Target, the regulatory chain of an archaeal aspartate carbamoyltransferase: MQKQNVKIQSIRNGIVIDHITAGRAINVLRILGVDQNFPDTITLAMNVPSNVMGKKDIVKVENRDLDKKEIDQIAIIAPDATINRISQSKVISKEKVVLPDVIVGVVSCPNPKCVTNDPKEKIKSTFTVRSKKPLVLRCRYCERDVS

Starting minibinder, 78 residues long: NKKEERKRLLALEERISKPYEKFMYHVDGLQSEIILNGEEVEPEKLAEYLALKPIAKAIKKPYKATMRVIRRRIRENQ

Folding the sequences together gives this model.
């Protein structure tokens, strides 16, 4: 094998988030906490053809993994997303995001008067998933649908 | 009876949709690897993608037509 050119390289360790709803790669980067100071390589492919979705976005991030809260946040933004974990330049796991039936402490209620938005109350936001396609959440405390 | 027929149709729908979705997601994942890795993509994965892409394209319309018929029959047997 020839030593590869550094212009285009496969990642050795990291994640590829595939099947992101087209237009939502930026929202996924925000969940990952990626900004201008992020120290590792990030690759975005936006609005590319998909045999499943028509169009999709893809995010590749070196030296990063995801915890459950981040996966749940991604599932809200990009419900068809697939998480590919890469180690030693190989995909070692593929996981489709799954929305739980109840979402606790993942997203804030949009009602500023919700008890879960009062810092004195220390009550976590709680939503029931009413529908997955289209995504409809219902706040347990405000009893309003959020889409 | 309608309840028995509905159960049979739901099983048929799943038996057809699961392999189709698995195949289509696989082809889509190969495409993603090519987009992201360019020249560094393994030659075997590029070859597999080029072989599978026309098949994925060809089966999409017949699959959708078949599923439309099955799902209509499910609704008719509520």
């Amino acid at each position: 094998m020839q030593k590869q050119n550094v212009k285009i390289q496969s990642i050795r360790n990291g994640i590829v988030i595939d099947h992101i709803t087209a237009g939502r790669a930026i929202n996924v980067l925000r969940i990952l906490g990626v900004d201008q100071n992020f120290p590792d390589t990030i690759t975005l492919a936006m609005n590319v053809p998909s045999n499943v979705m028509g169009k999709k976005d893809i995010v590749k991030v070196e030296n990063r993994d995801l915890d459950k809260k981040e996966i749940d946040q991604i599932a809200i933004i990009a419900p068809d997303a697939t998480i590919n974990r890469i180690s030693q330049s190989k995909v070692i796991s593929k996981e489709k995001v799954v929305l739980p039936d109840v979402i606790v402490g993942v997203v804030s209620c949009p009602n500023p008067k919700c008890v879960t938005n009062d810092p004195k109350e220390k009550i976590k936001s709680t939503f029931t998933v009413r529908s997955k396609k289209p995504l409809v959440l219902r706040c347990r405390y405000c009893e309003r649908d959020v889409s | 009876n309608k309840k028995e027929e509905r159960k049979r149709l739901l099983a048929l729908e799943e038996r057809i949709s699961k392999p189709y979705e698995k195949f289509m997601y696989h082809v889509d994942g190969l495409q993603s690897e090519i987009i992201l890795n360019g020249e560094e993509v393994e030659p075997e994965k590029l070859a597999e993608y080029l072989a599978l892409k026309p098949i994925a394209k060809a089966i999409k319309k017949p699959y959708k037509a078949t599923m439309r018929v099955i799902r209509r029959r499910i609704r008719e047997n509520q």

The site spans several target strands and their neighboring loops. The binder's first helix lies across it, with Y25 against target H19 and V52, D28 and S32 bonding to a polar cluster that includes target K56, and I35 and L36 covering target V48, V16 and I58.

All structures and outcomes here are computed, and no binding has been measured. Each step edits the baseline, the best design so far. Edits always refer to binder residues.

## Step 1: S32G and E40I

What happens with S32G in the first helix and E40I in the loop after it?

Prediction: Binding is reduced, and the model cannot place the variant reliably. In the baseline, S32 hydrogen-bonds to target D18 and K56, while E40 rests against target Q9. Glycine has no hydroxyl for those bonds and tends to loosen helices, a plausible cause, though E40I may contribute. Neither edit is kept.

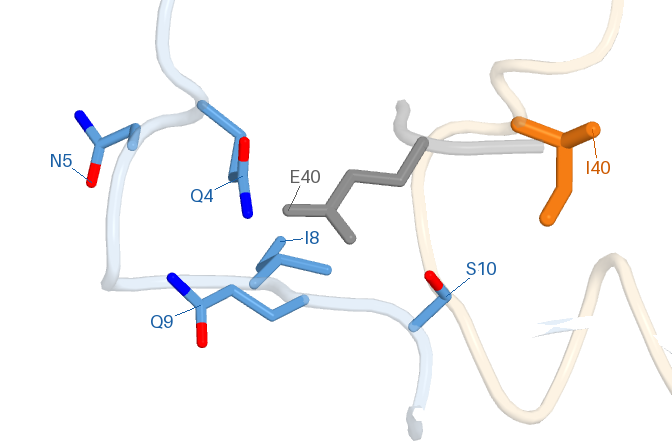
E40I laid onto the earlier design's pose near target Q9 and S10, with the old side chain gray, the new one orange and target residues blue. In every panel, a dashed line is a polar contact in that particular model; only those that persist from model to model count as bonds in the text.

## Step 2: Y25W and L36I

How do Y25W and L36I, both on the first helix, affect the design?

Prediction: Binding is improved. W25 gives up tyrosine's contact and hydrogen bond with target K96, but keeps H19 and V52 and reaches M53 and D80. I36 trades target V16 for T43 while staying against I58 and K60. The broader ring and the differently branched chain may each fit better, and their effects cannot be separated here. Both enter the baseline.

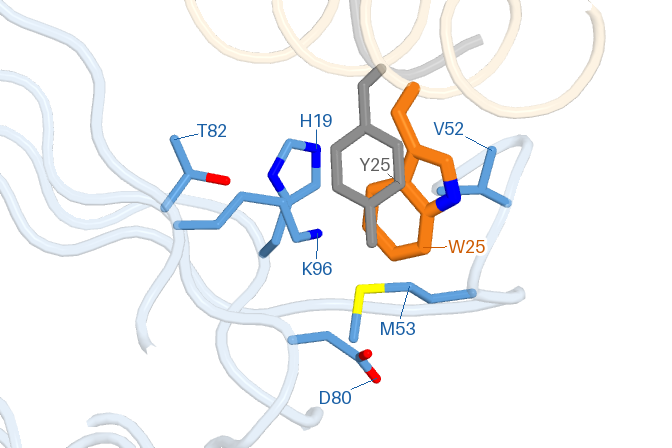
Y25W among target H19, V52, M53, D80 and K96.

## Step 3: W25T and E40N

What follows from W25T together with the loop edit E40N?

Prediction: Binding is greatly reduced. T25 only grazes target H19 and V52, and no longer reaches M53 or D80. N40 loses glutamate's contact with target Q9 and its bond to the S10 backbone, merely brushing both. Threonine is probably too small to cover the ring's patch, although either edit could matter. The baseline stands.

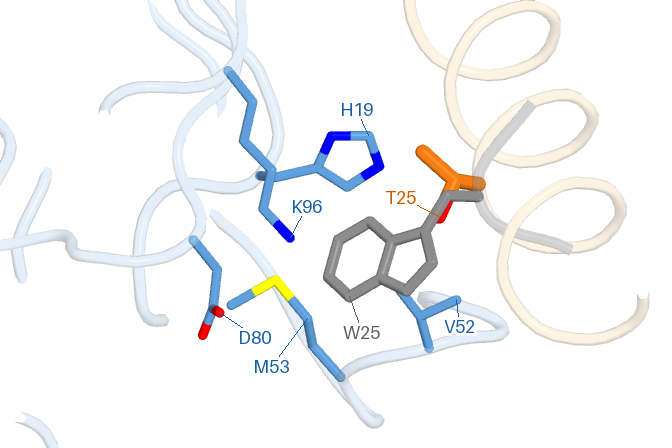
W25T with target H19, V52, M53 and D80.

## Step 4: I35V

Does I35V, which removes one carbon from a helix side chain, make a difference?

Prediction: The edit is computed to be favorable. Valine touches target V48 and I58, as isoleucine does, and binder Q31 gains hydrogen bonds to target K56 and the backbone of P49. The smaller side chain may let the helix settle so that Q31 can reach these partners. V35 is carried forward.

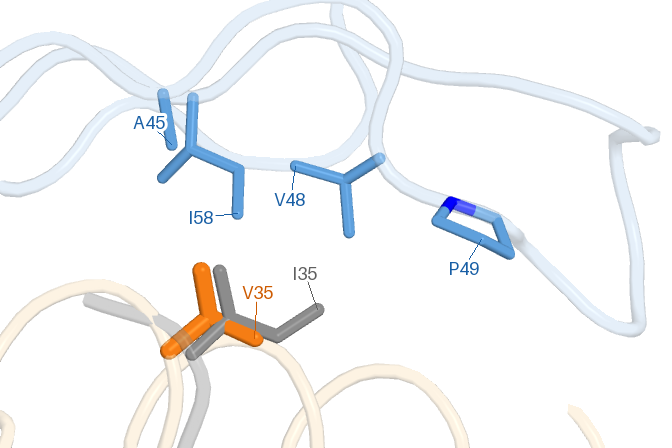
I35V beside target A45, V48, P49 and I58.

## Step 5: E42A and K60E

What about E42A in the loop, combined with K60E on the binder's second helix?

Prediction: Binding is essentially unchanged. Binder E42 only skims target S89 and K90, and binder K60 bonds to the backbone of target N51. Neither replacement keeps a steady contact, but binder I36 and E40 gain backbone hydrogen bonds with the target. The lost contacts seem dispensable, or are offset by these gains. The edits are not retained.

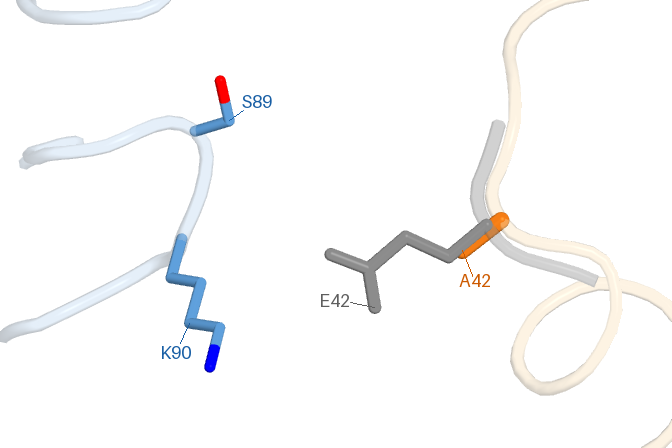
E42A near target S89 and K90.

## Step 6: I36L and K60Y

How does the design respond to I36L alongside K60Y?

Prediction: Binding is sharply reduced. L36 touches target V16 and I58 but leaves T43 and K60, and binder Y60 loses the bond to target N51. Binder S32 and V35 also lose target I58, and Q31 loses K56. Since the N51 bond disappears harmlessly in step 5, the likelier causes are leucine's shape or tyrosine's bulk. Both edits are dropped.

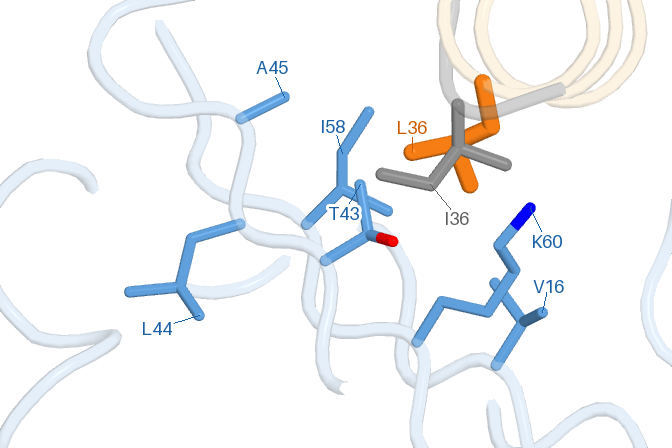
I36L with target V16, T43, I58 and K60.

## Step 7: N37F

What does N37F do near the end of the first helix?

Prediction: This edit is computed to be strongly unfavorable, with no dependable bound arrangement. N37 hydrogen-bonds to target K60. Phenylalanine cannot accept that bond and needs more room, so lost polarity, crowding or both may be responsible. N37 stays.

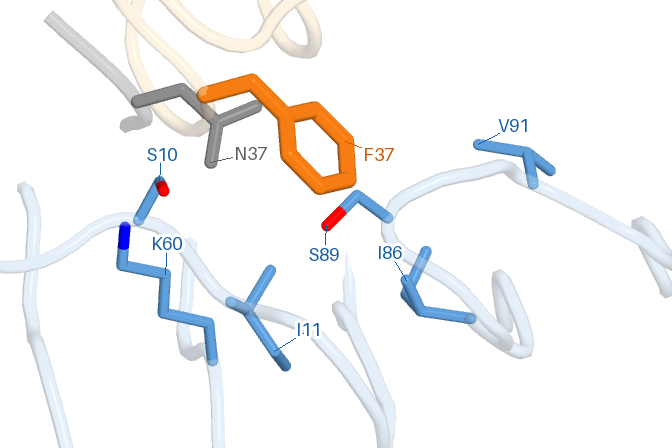
N37F near target S10, I11, K60 and V91.

## Step 8: G29T and I36L

Where does pairing G29T with I36L lead?

Prediction: Binding is greatly reduced, and the variant's position on the target is uncertain. G29 lightly touches target D18 and H19, where a branched threonine might crowd the helix. The exchange at 36 could also disturb packing against target T43, I58 and K60, so the cause remains open. The baseline holds.

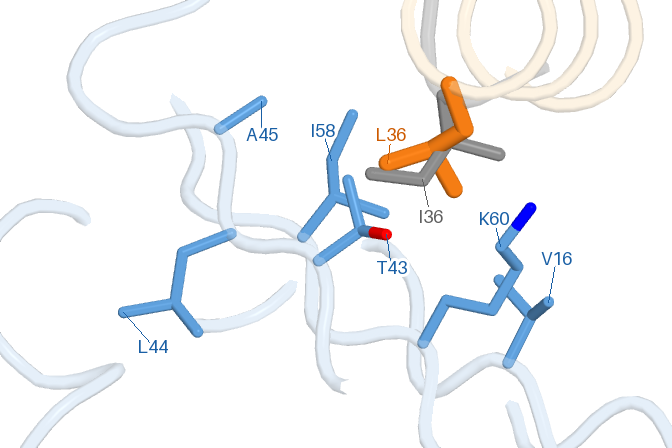
I36L amid target V16, T43, L44, I58 and K60.

## Step 9: W25E and S32T

What is the effect of W25E with S32T?

Prediction: The pair is computed to be highly unfavorable. E25 forms a salt bridge with target K96 but abandons the ring's contacts with H19, V52, M53 and D80. T32 preserves serine's bonds to target D18 and K56, which suggests that position 25 is the larger problem. Neither is adopted.

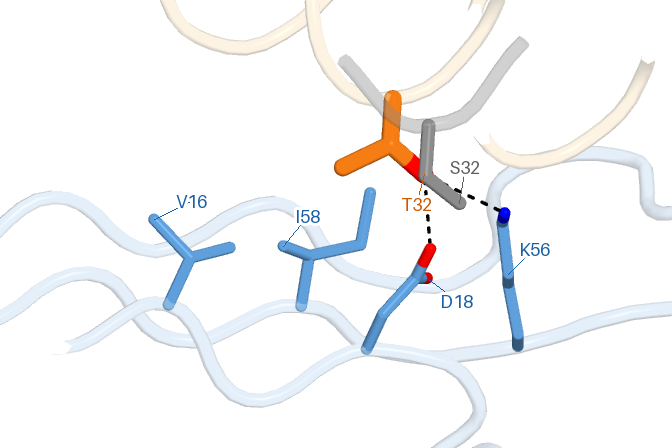
S32T beside target V16, D18, K56 and I58.

## Step 10: W25E

And what does W25E do alone?

Prediction: Binding is again greatly reduced. Glutamate pairs with target K96 and leaves the tryptophan patch uncovered, while binder S32 loses contact with target I58. This edit is therefore enough for a large loss. An exposed salt bridge competes with water and apparently cannot replace broad ring packing. W25 remains.

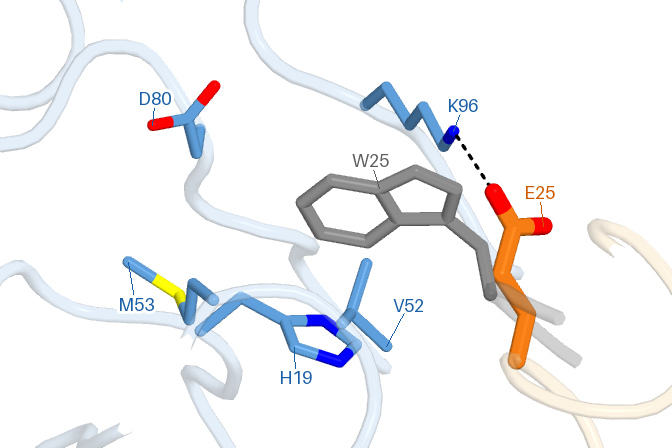
W25E with target H19, V52, M53 and K96.

## Step 11: E40D

How does shortening a loop side chain through E40D play out?

Prediction: Binding is about unchanged. E40 has no steady target contact in this baseline, whereas D40 leans on target Q9. The charge is conserved, and the added contact at the rim seems worth little. The baseline keeps E40.

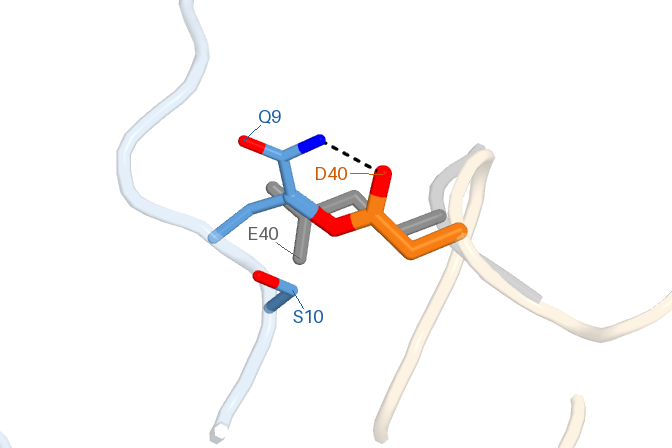
E40D next to target Q9 and S10.

## Step 12: W25K

What comes of placing a positive charge on the first helix with W25K?

Prediction: The edit is computed to be very unfavorable, and no trustworthy pose emerges. A thin, flexible lysine probably cannot cover target H19, V52, M53 and D80 as the ring does, and target K96 may repel it. The edit is discarded.

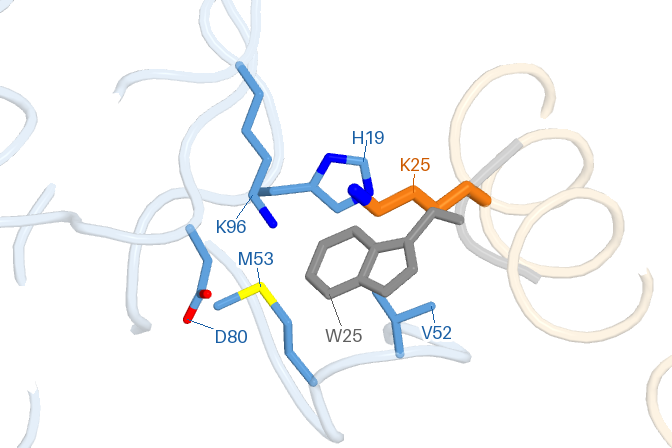
W25K near target H19, V52, D80 and K96.

## Step 13: W25E and I36L

What results when W25E is joined by I36L?

Prediction: Binding is reduced by a wide margin. E25 again exchanges the ring's contacts for a salt bridge to target K96. L36 retains target T43, I58 and K60 and adds V16, yet does not rescue the design. Because W25E alone causes a large loss, this says little about leucine. The baseline is unaltered.

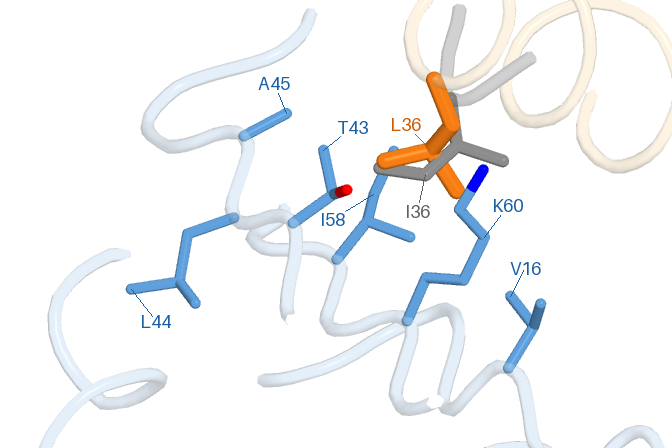
I36L against target V16, T43, I58 and K60.

## Step 14: V35L

How does the longer side chain of V35L fare?

Prediction: Binding is greatly reduced. L35 keeps target V48 but loses I58, as does binder S32, and a new salt bridge from binder E33 to target K94 does not compensate. With step 4, this suggests a tight space that suits valine best, tolerates isoleucine and fits leucine poorly. V35 is retained.

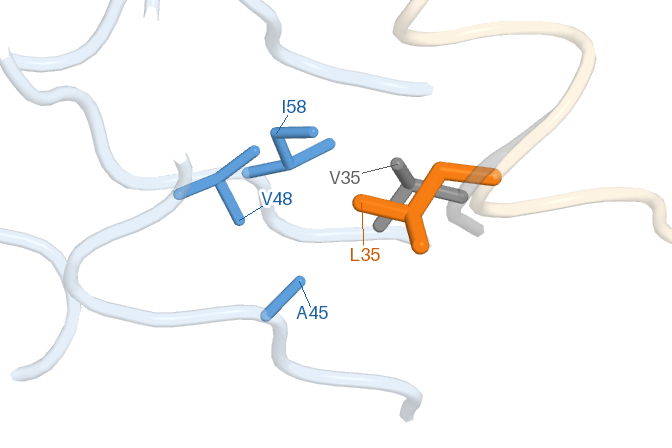
V35L beside target A45, V48 and I58.

## Step 15: G29A and Q31M

What do the helix edits G29A and Q31M bring?

Prediction: Together they are computed to be unfavorable. Like glycine, A29 makes only glancing contact with the target. M31 brushes target V48, P49, S50 and K56 but lacks glutamine's hydrogen bonds to P49 and K56. Losing the amide is a reasonable explanation, though alanine is not tested alone. Neither goes forward.

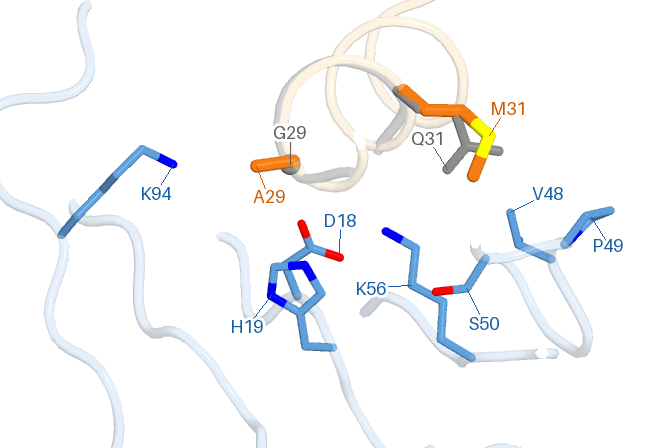
Q31M and G29A with target D18, H19, P49 and K56.

## Step 16: W25Y and Q31N

How do two conservative edits, W25Y and Q31N, compare with the baseline?

Prediction: Binding is reduced. Y25 holds target H19 and V52 but misses M53 and D80. N31 keeps the bond to the target P49 backbone but loses K56. Each replacement has similar chemistry and less reach, which may explain the decline. W25 and Q31 stay.

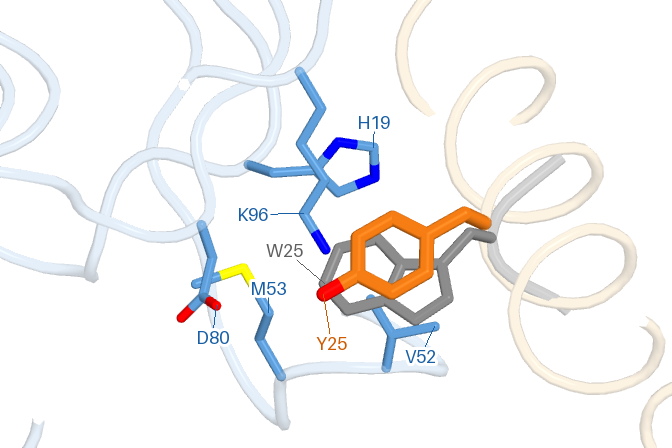
W25Y with target H19, V52, M53 and D80.

## Step 17: E33L and E40D

What happens when the helix edit E33L accompanies E40D?

Prediction: Binding is improved. Where E33 hardly meets target V91 and K94, L33 nestles against V16 and V91. Binder S32 adds contact with target D18, and E42 bonds to the V91 backbone. D40 only grazes target Q9 and makes little difference alone in step 11, so leucine covering the valines is the likely source of the gain. Both edits are kept.

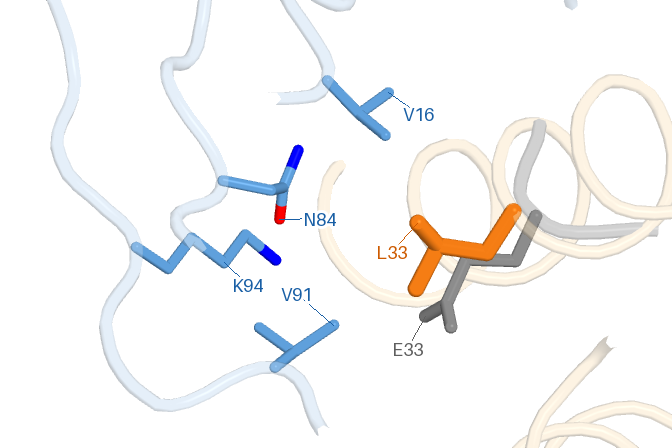
E33L among target V16, N84, V91 and K94.

## What the target favors

The best design overall carries Y25W, E33L, I35V, L36I and E40D. Its predicted binding is greatly improved over the start, and its interface is modelled with confidence.

Final sequence: NKKEERKRLLALEERISKPYEKFMWHVDGLQSLIVINGEDVEPEKLAEYLALKPIAKAIKKPYKATMRVIRRRIRENQ

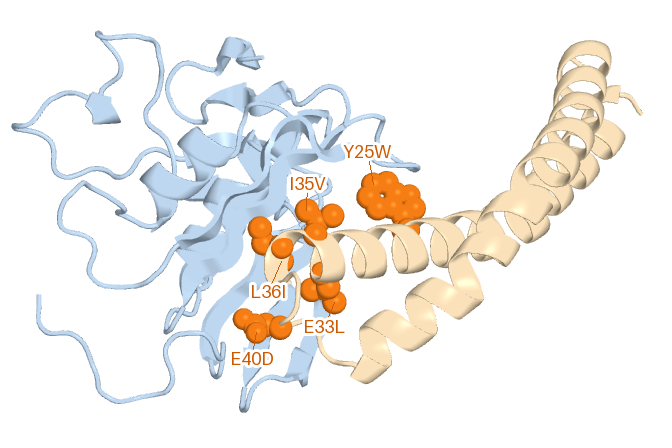
The final complex, with the target pale blue, the binder pale orange and side chains that differ from the start as orange spheres.

The predictions favor a first helix with closely fitted hydrophobic side chains around a polar center. Binder position 25 does best with tryptophan, spanning target H19, V52, M53 and D80. Leucine suits 33 against target V16 and V91, and compact valine suits 35 against V48 and I58. Isoleucine is favored at 36, by target T43, I58 and K60, although it is never compared with leucine in isolation.

Among the binder's polar residues, the favored design keeps D28 bonded to target H19, S50, N51 and K56, Q31 to P49 and K56, S32 to D18 and K56, and N37 to K60. D28 is never edited, so its importance is inferred from contacts alone.

The predictions argue against small or charged residues at binder position 25, leucine at 35 and phenylalanine at 37. Paired edits also suggest caution about enlarging G29 or removing the hydrogen bonds at 31 and 32. Binder positions 40, 42 and 60 tolerate some changes, with little computed gain.